The target is acylphosphatase from Oscillospiraceae.

Target sequence: MEKVRRHIIFYGYVQGVGFRWKALHTARRFGISGWVRNLDDGSVEMEAEGLSGDIEDLIAAMENHSWGSVERISSEDIPLHGDYEFEVR

Starting nanobody binder, numbered sequentially along its chain: ELQLVESGGGLVQAGGSLTVSCAASGDVSSIVSMGWSRQAPGKERELVAEIFSSGRINYADTVKGRFTISRDNAKNTLYLQMNSLKPEDTAMYYCAALTVTRTRGYYFHWGQGTQVTVSG

Here is the predicted structure of the unmutated complex.
């Protein structure tokens, strides 16, 4: 697996439910760097950098913890930043 | 279309064991994770265990050491072996799967559930 950086948006009932906190803890456990923040439209935006398989696991974990509250996810590759930490913004 | 059918639930005494199963059929090749969640009456849904296509496994703290998730890829069947069962494990147990399309659409699927009741 290769190191990539992905821009991800989670749509649905994803704010006010501890979603960003779960993202932080999961990313830390999986060795993923980047950040997560709430958007004004009610969605959650994330940038995740790490092994592509680990990022897929992170996305799956966020869905599994949400029990269907995530209605749609968009994802695209973006250039690497080379950061070392995952933060909530 | 992916279909998930749970089975194996029932009534069991506290301290006992039970295995629940989830048969996946249809478009199984797009599954990137599977797992078990549960919901007791009046409680929020709780993730119990999950297994990723990478082989990574995660358990809720409340079941660590007592429950084991496994997957038989040849049969497309997910299992949850539950040991040392407690009354607080009483819940409807749901199988869930996440699929991804070639265009990176992610879809969550879940079954109808199987009831596990722990008495005593």
């Amino acid at each position: 697996m290769e190191k990539v950086r992905r821009h991800i948006i989670f749509y649905g009932y994803v704010q006010g439910v501890g979603f960003r906190w779960k993202a932080l803890h999961t990313a830390r456990r999986f060795g993923i760097s980047g950040w997560v923040r709430n958007l004004d439209d009610g969605s959650v935006e994330m940038e995740a950098e790490g092994l592509s398989g680990d990022i897929e696991d992170l996305i799956a974990a966020m869905e599994n913890h949400s029990w269907g509250s995530v209605e749609r996810i968009s994802s695209e590759d973006i250039p690497l930043h080379g950061d070392y930490e995952f933060e909530v913004r | 279309e992916l279909q998930l059918v749970e089975s194996g639930g029932g009534l069991v005494q506290a301290g006992g064991s039970l295995t629940v199963s989830c048969a996946a059929s249809g478009d199984v090749s797009s599954i990137v994770s599977m797992g078990w969640s549960r919901q007791a009456p009046g409680k929020e849904r709780e993730l119990v265990a999950e297994i990723f296509s990478s082989g990574r496994i995660n358990y809720a703290d409340t079941v660590k050491g007592r429950f084991t998730i496994s997957r038989d890829n040849a049969k497309n069947t997910l299992y949850l072996q539950m040991n040392s069962l407690k009354p607080e494990d009483t819940a409807m147990y749901y199988c869930a799967a996440l699929t991804v399309t070639r265009t990176r659409g992610y879809y969550f699927h879940w079954g109808q559930g199987t009831q596990v009741t722990v008495s005593g």

Nothing here is measured in the laboratory: every structure and every outcome is a computational prediction.

The first variant replaces R with T at position 56, in the binder's CDR2 loop. The arginine lies against target F30 and forms salt bridges with target D54 and D57. The variant is likely a far poorer binder than the starting design, which remains the baseline. No reliable binding pose emerges. Threonine is short and neutral, so it probably cannot make up for the lost charge pairing.

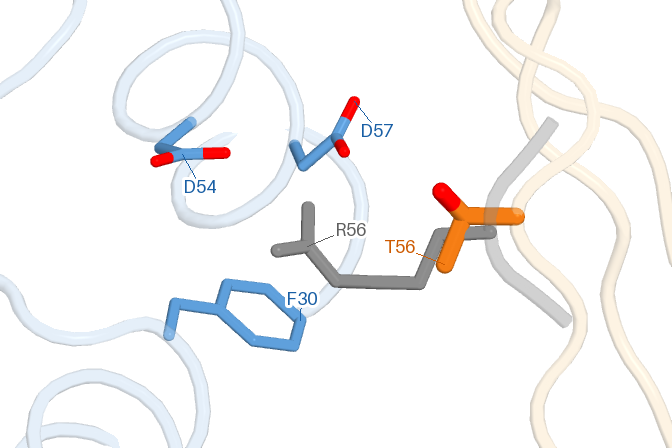
R to T at position 56, overlaid on the baseline pose, with the old side chain gray, the new one orange and target F30, D54 and D57 blue. Throughout, dashed lines are the polar contacts of just the one model drawn; some don't hold up in repeat predictions, and the text doesn't count them.

R to S at position 56 exchanges the same salt-bridging arginine for a still smaller residue. Predicted binding deteriorates sharply, and the binder's placement is uncertain. Serine, like threonine, offers a hydroxyl close to the backbone, apparently a poor substitute for a positive charge on a long arm.

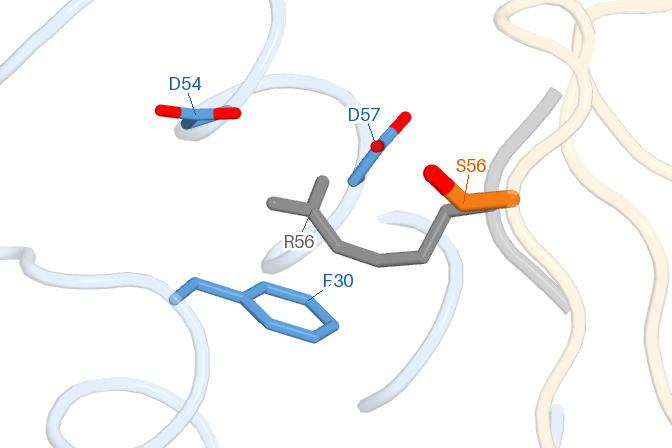
R to S at position 56, overlaid on the baseline pose near target F30, D54 and D57.

R to F at position 56 puts an aromatic ring where arginine meets target F30 and the two aspartates. The binder is predicted to hold the target less firmly, though the loss is smaller than with threonine or serine. There is no dependable pose to explain the difference. A ring might keep some packing against F30, but it cannot form salt bridges.

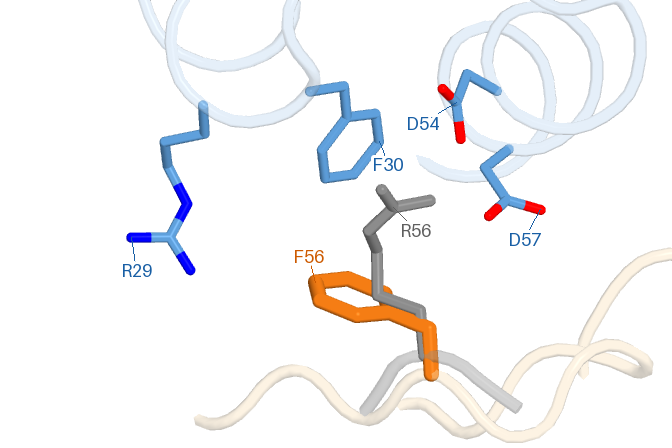
R to F at position 56, overlaid on the baseline pose near target R29, F30, D54 and D57.

In CDR1, S to M at position 33 removes a hydroxyl from a residue that hydrogen bonds to target N64. The result is likely a poorer binder than the baseline, and its contacts cannot be assigned with confidence. Methionine is longer and largely nonpolar, so it may fit badly beside the asparagine's amide.

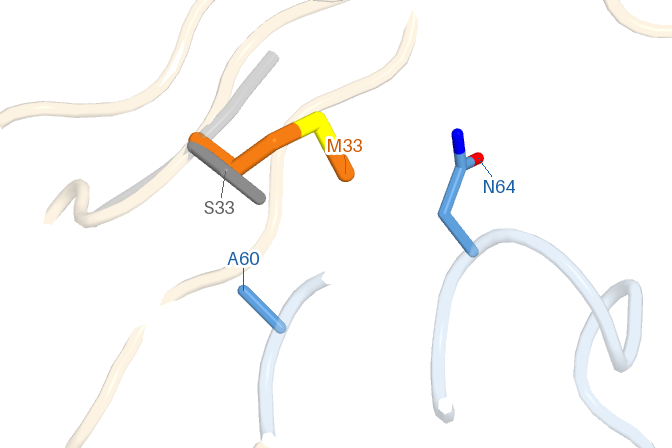
S to M at position 33, with target A60 and N64.

In CDR3, Y to F at position 106 alters a residue that hydrogen bonds to target E56 and rests against target E56, I59 and I73. Modelled binding deteriorates greatly, leaving no well-defined complex. Since the two side chains differ only by a hydroxyl, that group and its bond to E56 are probably important in addition to the ring's packing.

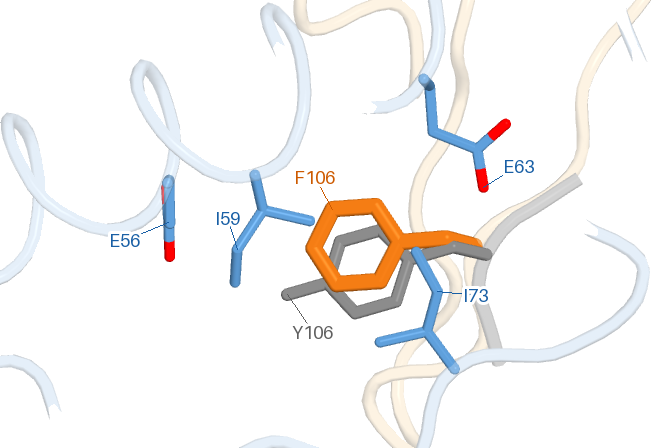
Y to F at position 106, with target E56, I59, E63 and I73.

S to V at position 33 puts a small, branched hydrocarbon in place of the serine bonded to target N64. The binder is expected to hold the target less firmly, and its pose is unresolved. Valine and methionine differ in shape but both lack a hydroxyl, which suggests that a small polar residue suits this site. The starting design is still the baseline.

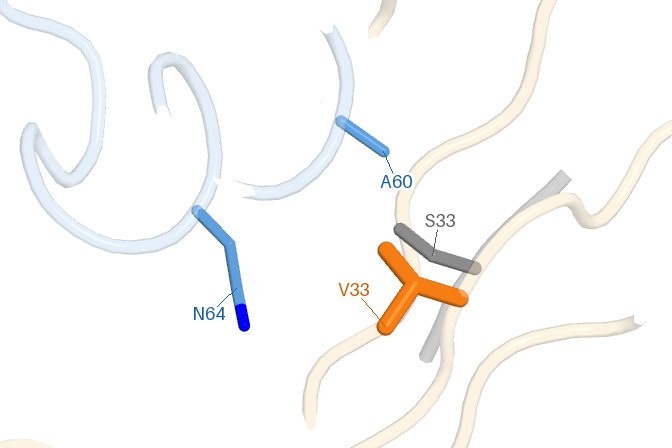
S to V at position 33, with target A60 and N64.

Back in CDR2, S to T at position 54 adds a methyl group to a residue that hydrogen bonds to target D57. This variant is likely a better binder than the baseline. Threonine keeps the hydrogen bond and also packs against target G53 and D57. The methyl probably fills a little space against the target helix, where glycine leaves room. T54 is carried forward in the new baseline.

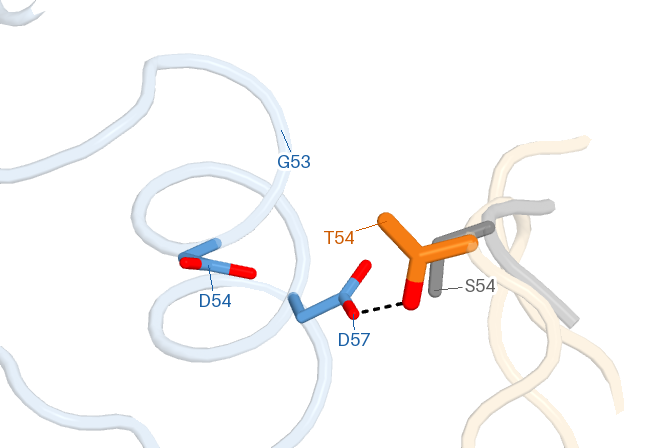
S to T at position 54, with target G53, D54 and D57.

F to K at position 108 changes a CDR3 ring that lies against target E63 and W67 in the starting design, but only grazes target E63 and N64 in the current baseline. Predicted binding improves. The lysine runs alongside E63, forms a salt bridge with it and hydrogen bonds to N64, while binder L47 loses its contact with target H65. A flexible, positive side chain seems to match this polar patch better than a loosely seated ring. K108 joins T54 in the baseline.

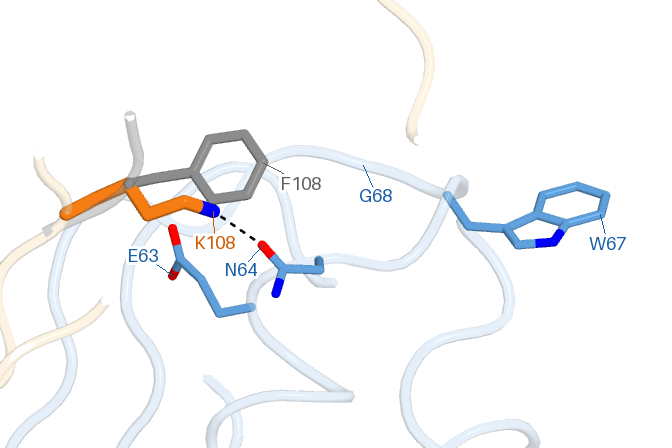
F to K at position 108, with target E63, N64, W67 and G68.

R to S at position 56 is now made in this baseline, where the arginine still contacts target F30, D54 and D57. The binder is predicted to hold the target much less firmly, with no trustworthy pose. The gains at positions 54 and 108 apparently do not compensate for losing the arginine.

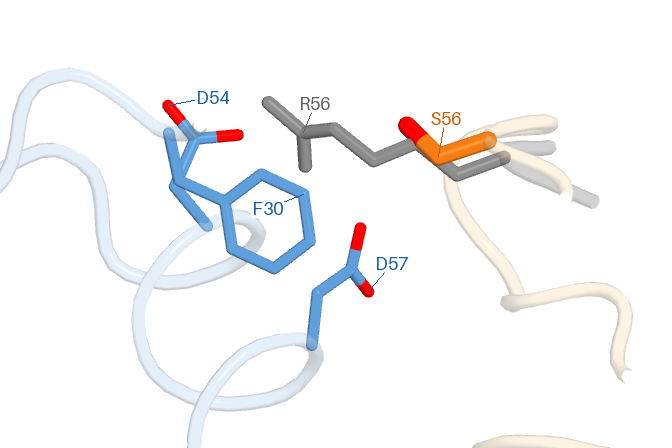
R to S at position 56, with target F30, D54 and D57.

S to D at position 53 places a carboxylate in CDR2, where the baseline serine hydrogen bonds to target D57. The variant is likely a far poorer binder, and it cannot be placed reliably on the target. Repulsion is a plausible cause, because the new negative charge would face D57, with target E56 nearby.

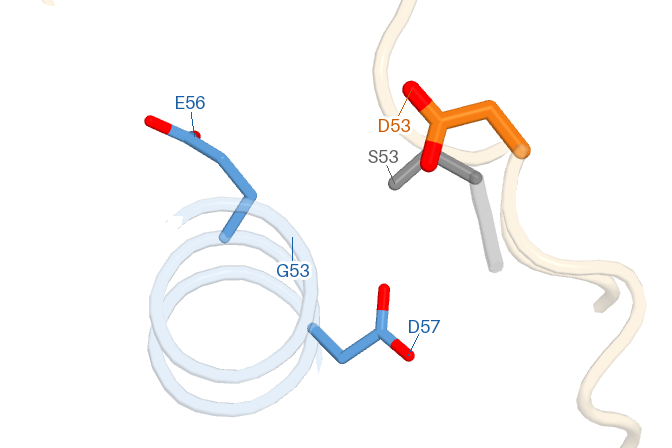
S to D at position 53, overlaid on the baseline pose near target G53, E56 and D57.

S to R at position 53 gives the same partner of target D57 a positive charge. Computed binding remains comparable, and the baseline keeps serine. The arginine only brushes D57, and binder L47 loses its packing against target N64. An opposite charge therefore does not guarantee a salt bridge. Since the serine's hydrogen bond can go at little apparent cost, the aspartate result is more plausibly due to charge.

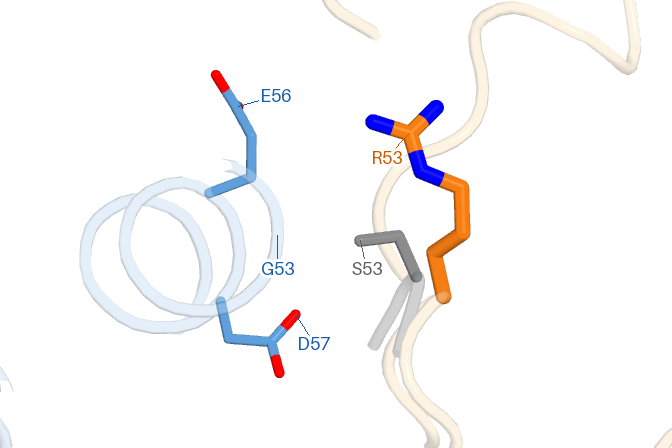
S to R at position 53, with target G53, E56 and D57.

R to L at position 56 substitutes an aliphatic side chain for the arginine that spans target F30, D54 and D57. The binder is expected to hold the target far less firmly. Leucine still lies against F30, but both salt bridges are gone. This separates the arginine's two roles and suggests that packing alone is not enough.

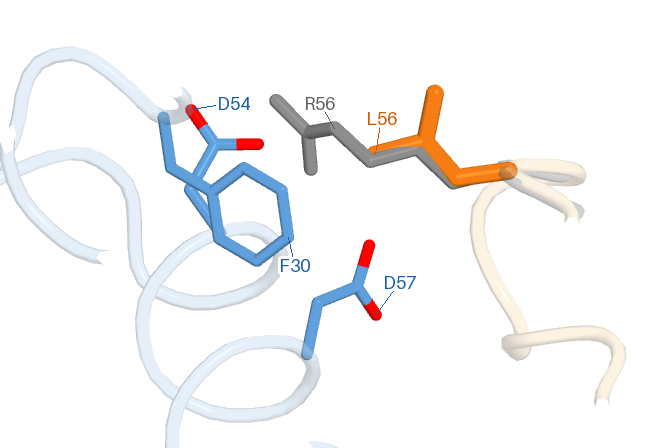
R to L at position 56, with target F30, D54 and D57.

T to Y at position 54 enlarges the residue that sits against target G53 and hydrogen bonds to target D57. This is likely a much poorer binder than the baseline, and no convincing pose is found. Tyrosine also has a hydroxyl, but carries it beyond a bulky ring. The space that accepts serine and favors threonine is probably too tight for it.

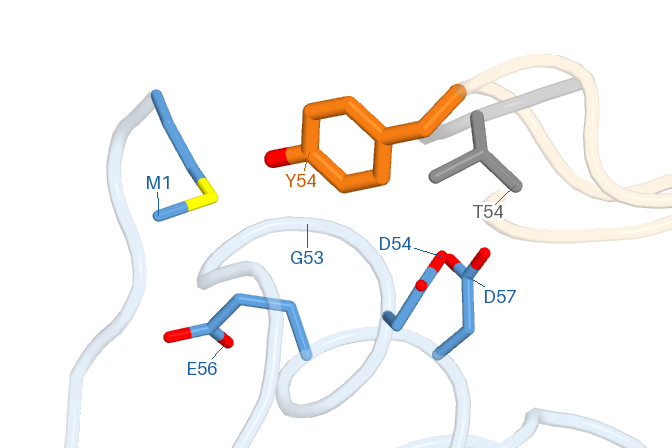
T to Y at position 54, with target G53, D54, E56 and D57.

F to K at position 52 replaces a CDR2 ring that covers target D57, A60 and A61. Predicted binding deteriorates severely, and the arrangement of the complex is uncertain. Lysine could in principle pair with D57, but the two alanines present a shallow nonpolar surface that a broad ring probably covers better.

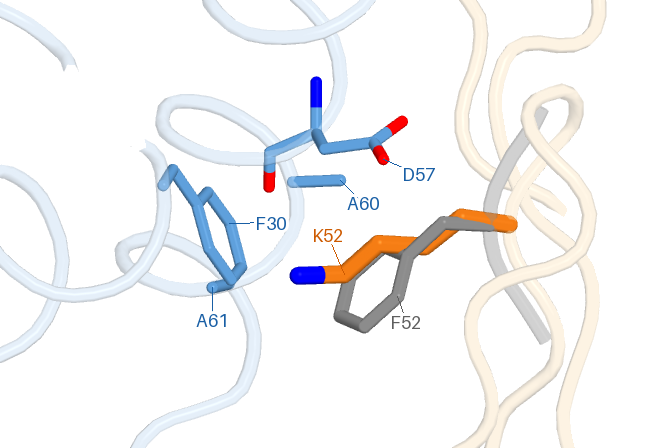
F to K at position 52, overlaid on the baseline pose near target F30, D57, A60 and A61.

R to T at position 56, this time alongside T54 and K108, again removes the side chain that meets target F30, D54 and D57. The binder is modelled as holding the target much less firmly. Threonine makes only glancing contact with target R29 and D57, while binder E50 gains packing against target N64. That distant contact seems unable to offset the loss of the salt bridges and the packing against F30.

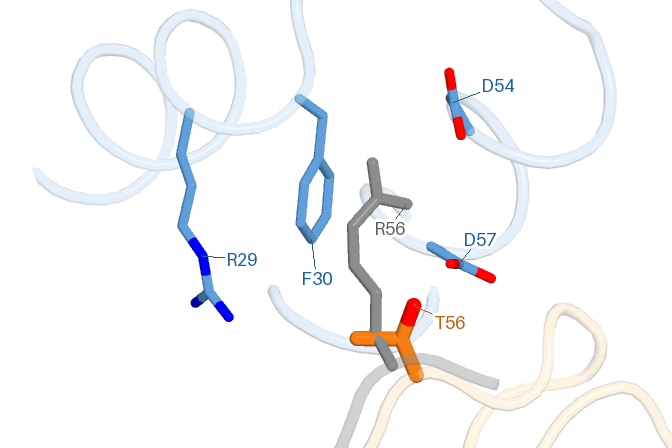
R to T at position 56, with target R29, F30, D54 and D57.

R to G at position 104 removes a CDR3 side chain that rests on target S75 and forms a salt bridge with target D77, while lying close to the positive target R6. The variant is likely a better binder and becomes the baseline. Glycine hydrogen bonds to S75 through its backbone, including a bond to the main chain of that target strand. Relief of repulsion from R6 and greater backbone freedom may together outweigh the lost salt bridge. Binder E50 also gains packing against target N64, so the benefit cannot be assigned to one contact.

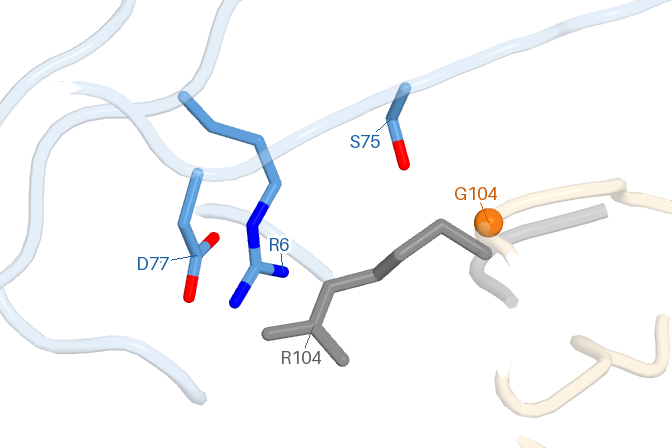
R to G at position 104, with target R6, S75 and D77.

F to R at position 52 exchanges the ring over target D57, A60 and A61 for a long chain ending in a guanidinium group. Computed binding deteriorates steeply, with no reliable pose, and F52 stays. As with lysine, the likely difficulty is putting a charged group over the alanines, where it would give up water and gain little in return.

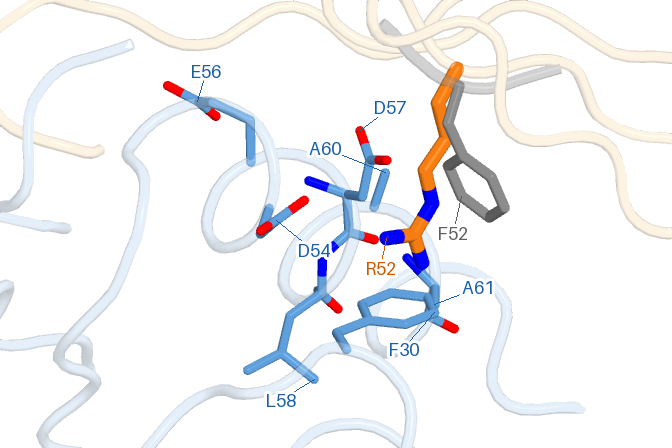
F to R at position 52, overlaid on the baseline pose near target residues including D57, A60 and A61.

The best design combines S to T at position 54, F to K at position 108 and R to G at position 104. It is predicted to bind far better than the starting design, and its interface is modelled with confidence.

Final binder sequence: ELQLVESGGGLVQAGGSLTVSCAASGDVSSIVSMGWSRQAPGKERELVAEIFSTGRINYADTVKGRFTISRDNAKNTLYLQMNSLKPEDTAMYYCAALTVTRTGGYYKHWGQGTQVTVSG

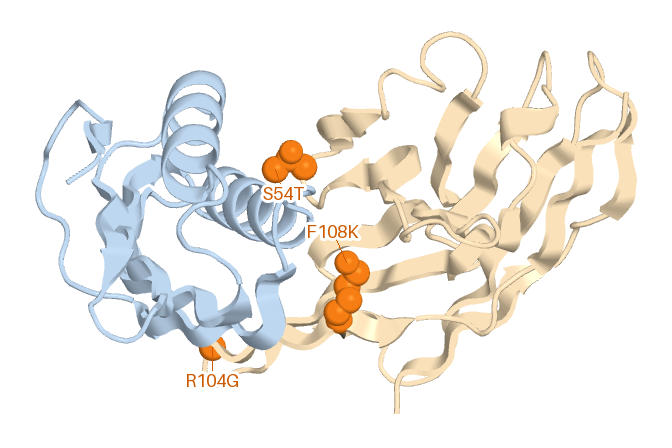
The whole final complex, with the target pale blue, the binder pale orange and the side chains that differ from the start as orange spheres.

Against this target, the predictions favor a binder that meets an acidic helical face with well-placed positive charges and hydroxyls, while covering its nonpolar patches with rings. In CDR2, that means arginine at position 56 to reach target F30, D54 and D57, compact threonine at position 54 against target G53 and D57, and phenylalanine at position 52 over target A60 and A61. Position 53 accepts serine or arginine. In CDR1, serine is preferred to either nonpolar residue tried at position 33.

In CDR3, the predictions favor tyrosine at position 106, bonded to target E56 and packed against target I59 and I73, and lysine at position 108 beside target E63 and N64. They also favor glycine at position 104, which joins Y106 in making backbone hydrogen bonds to the target strand. Binder L47 and E50 contact target N64, and binder L98 lies against target A60 and E63, though no variant tests these positions.

The predictions disfavor losing the long, positive side chain at position 56 or the hydroxyl at 106, and adding an acid at 53 or a bulky ring at 54. Even on this acidic surface, the value of a positive charge depends on its immediate neighbors: it is favored at position 108, but disfavored over the alanines at position 52 and beside target R6 at position 104.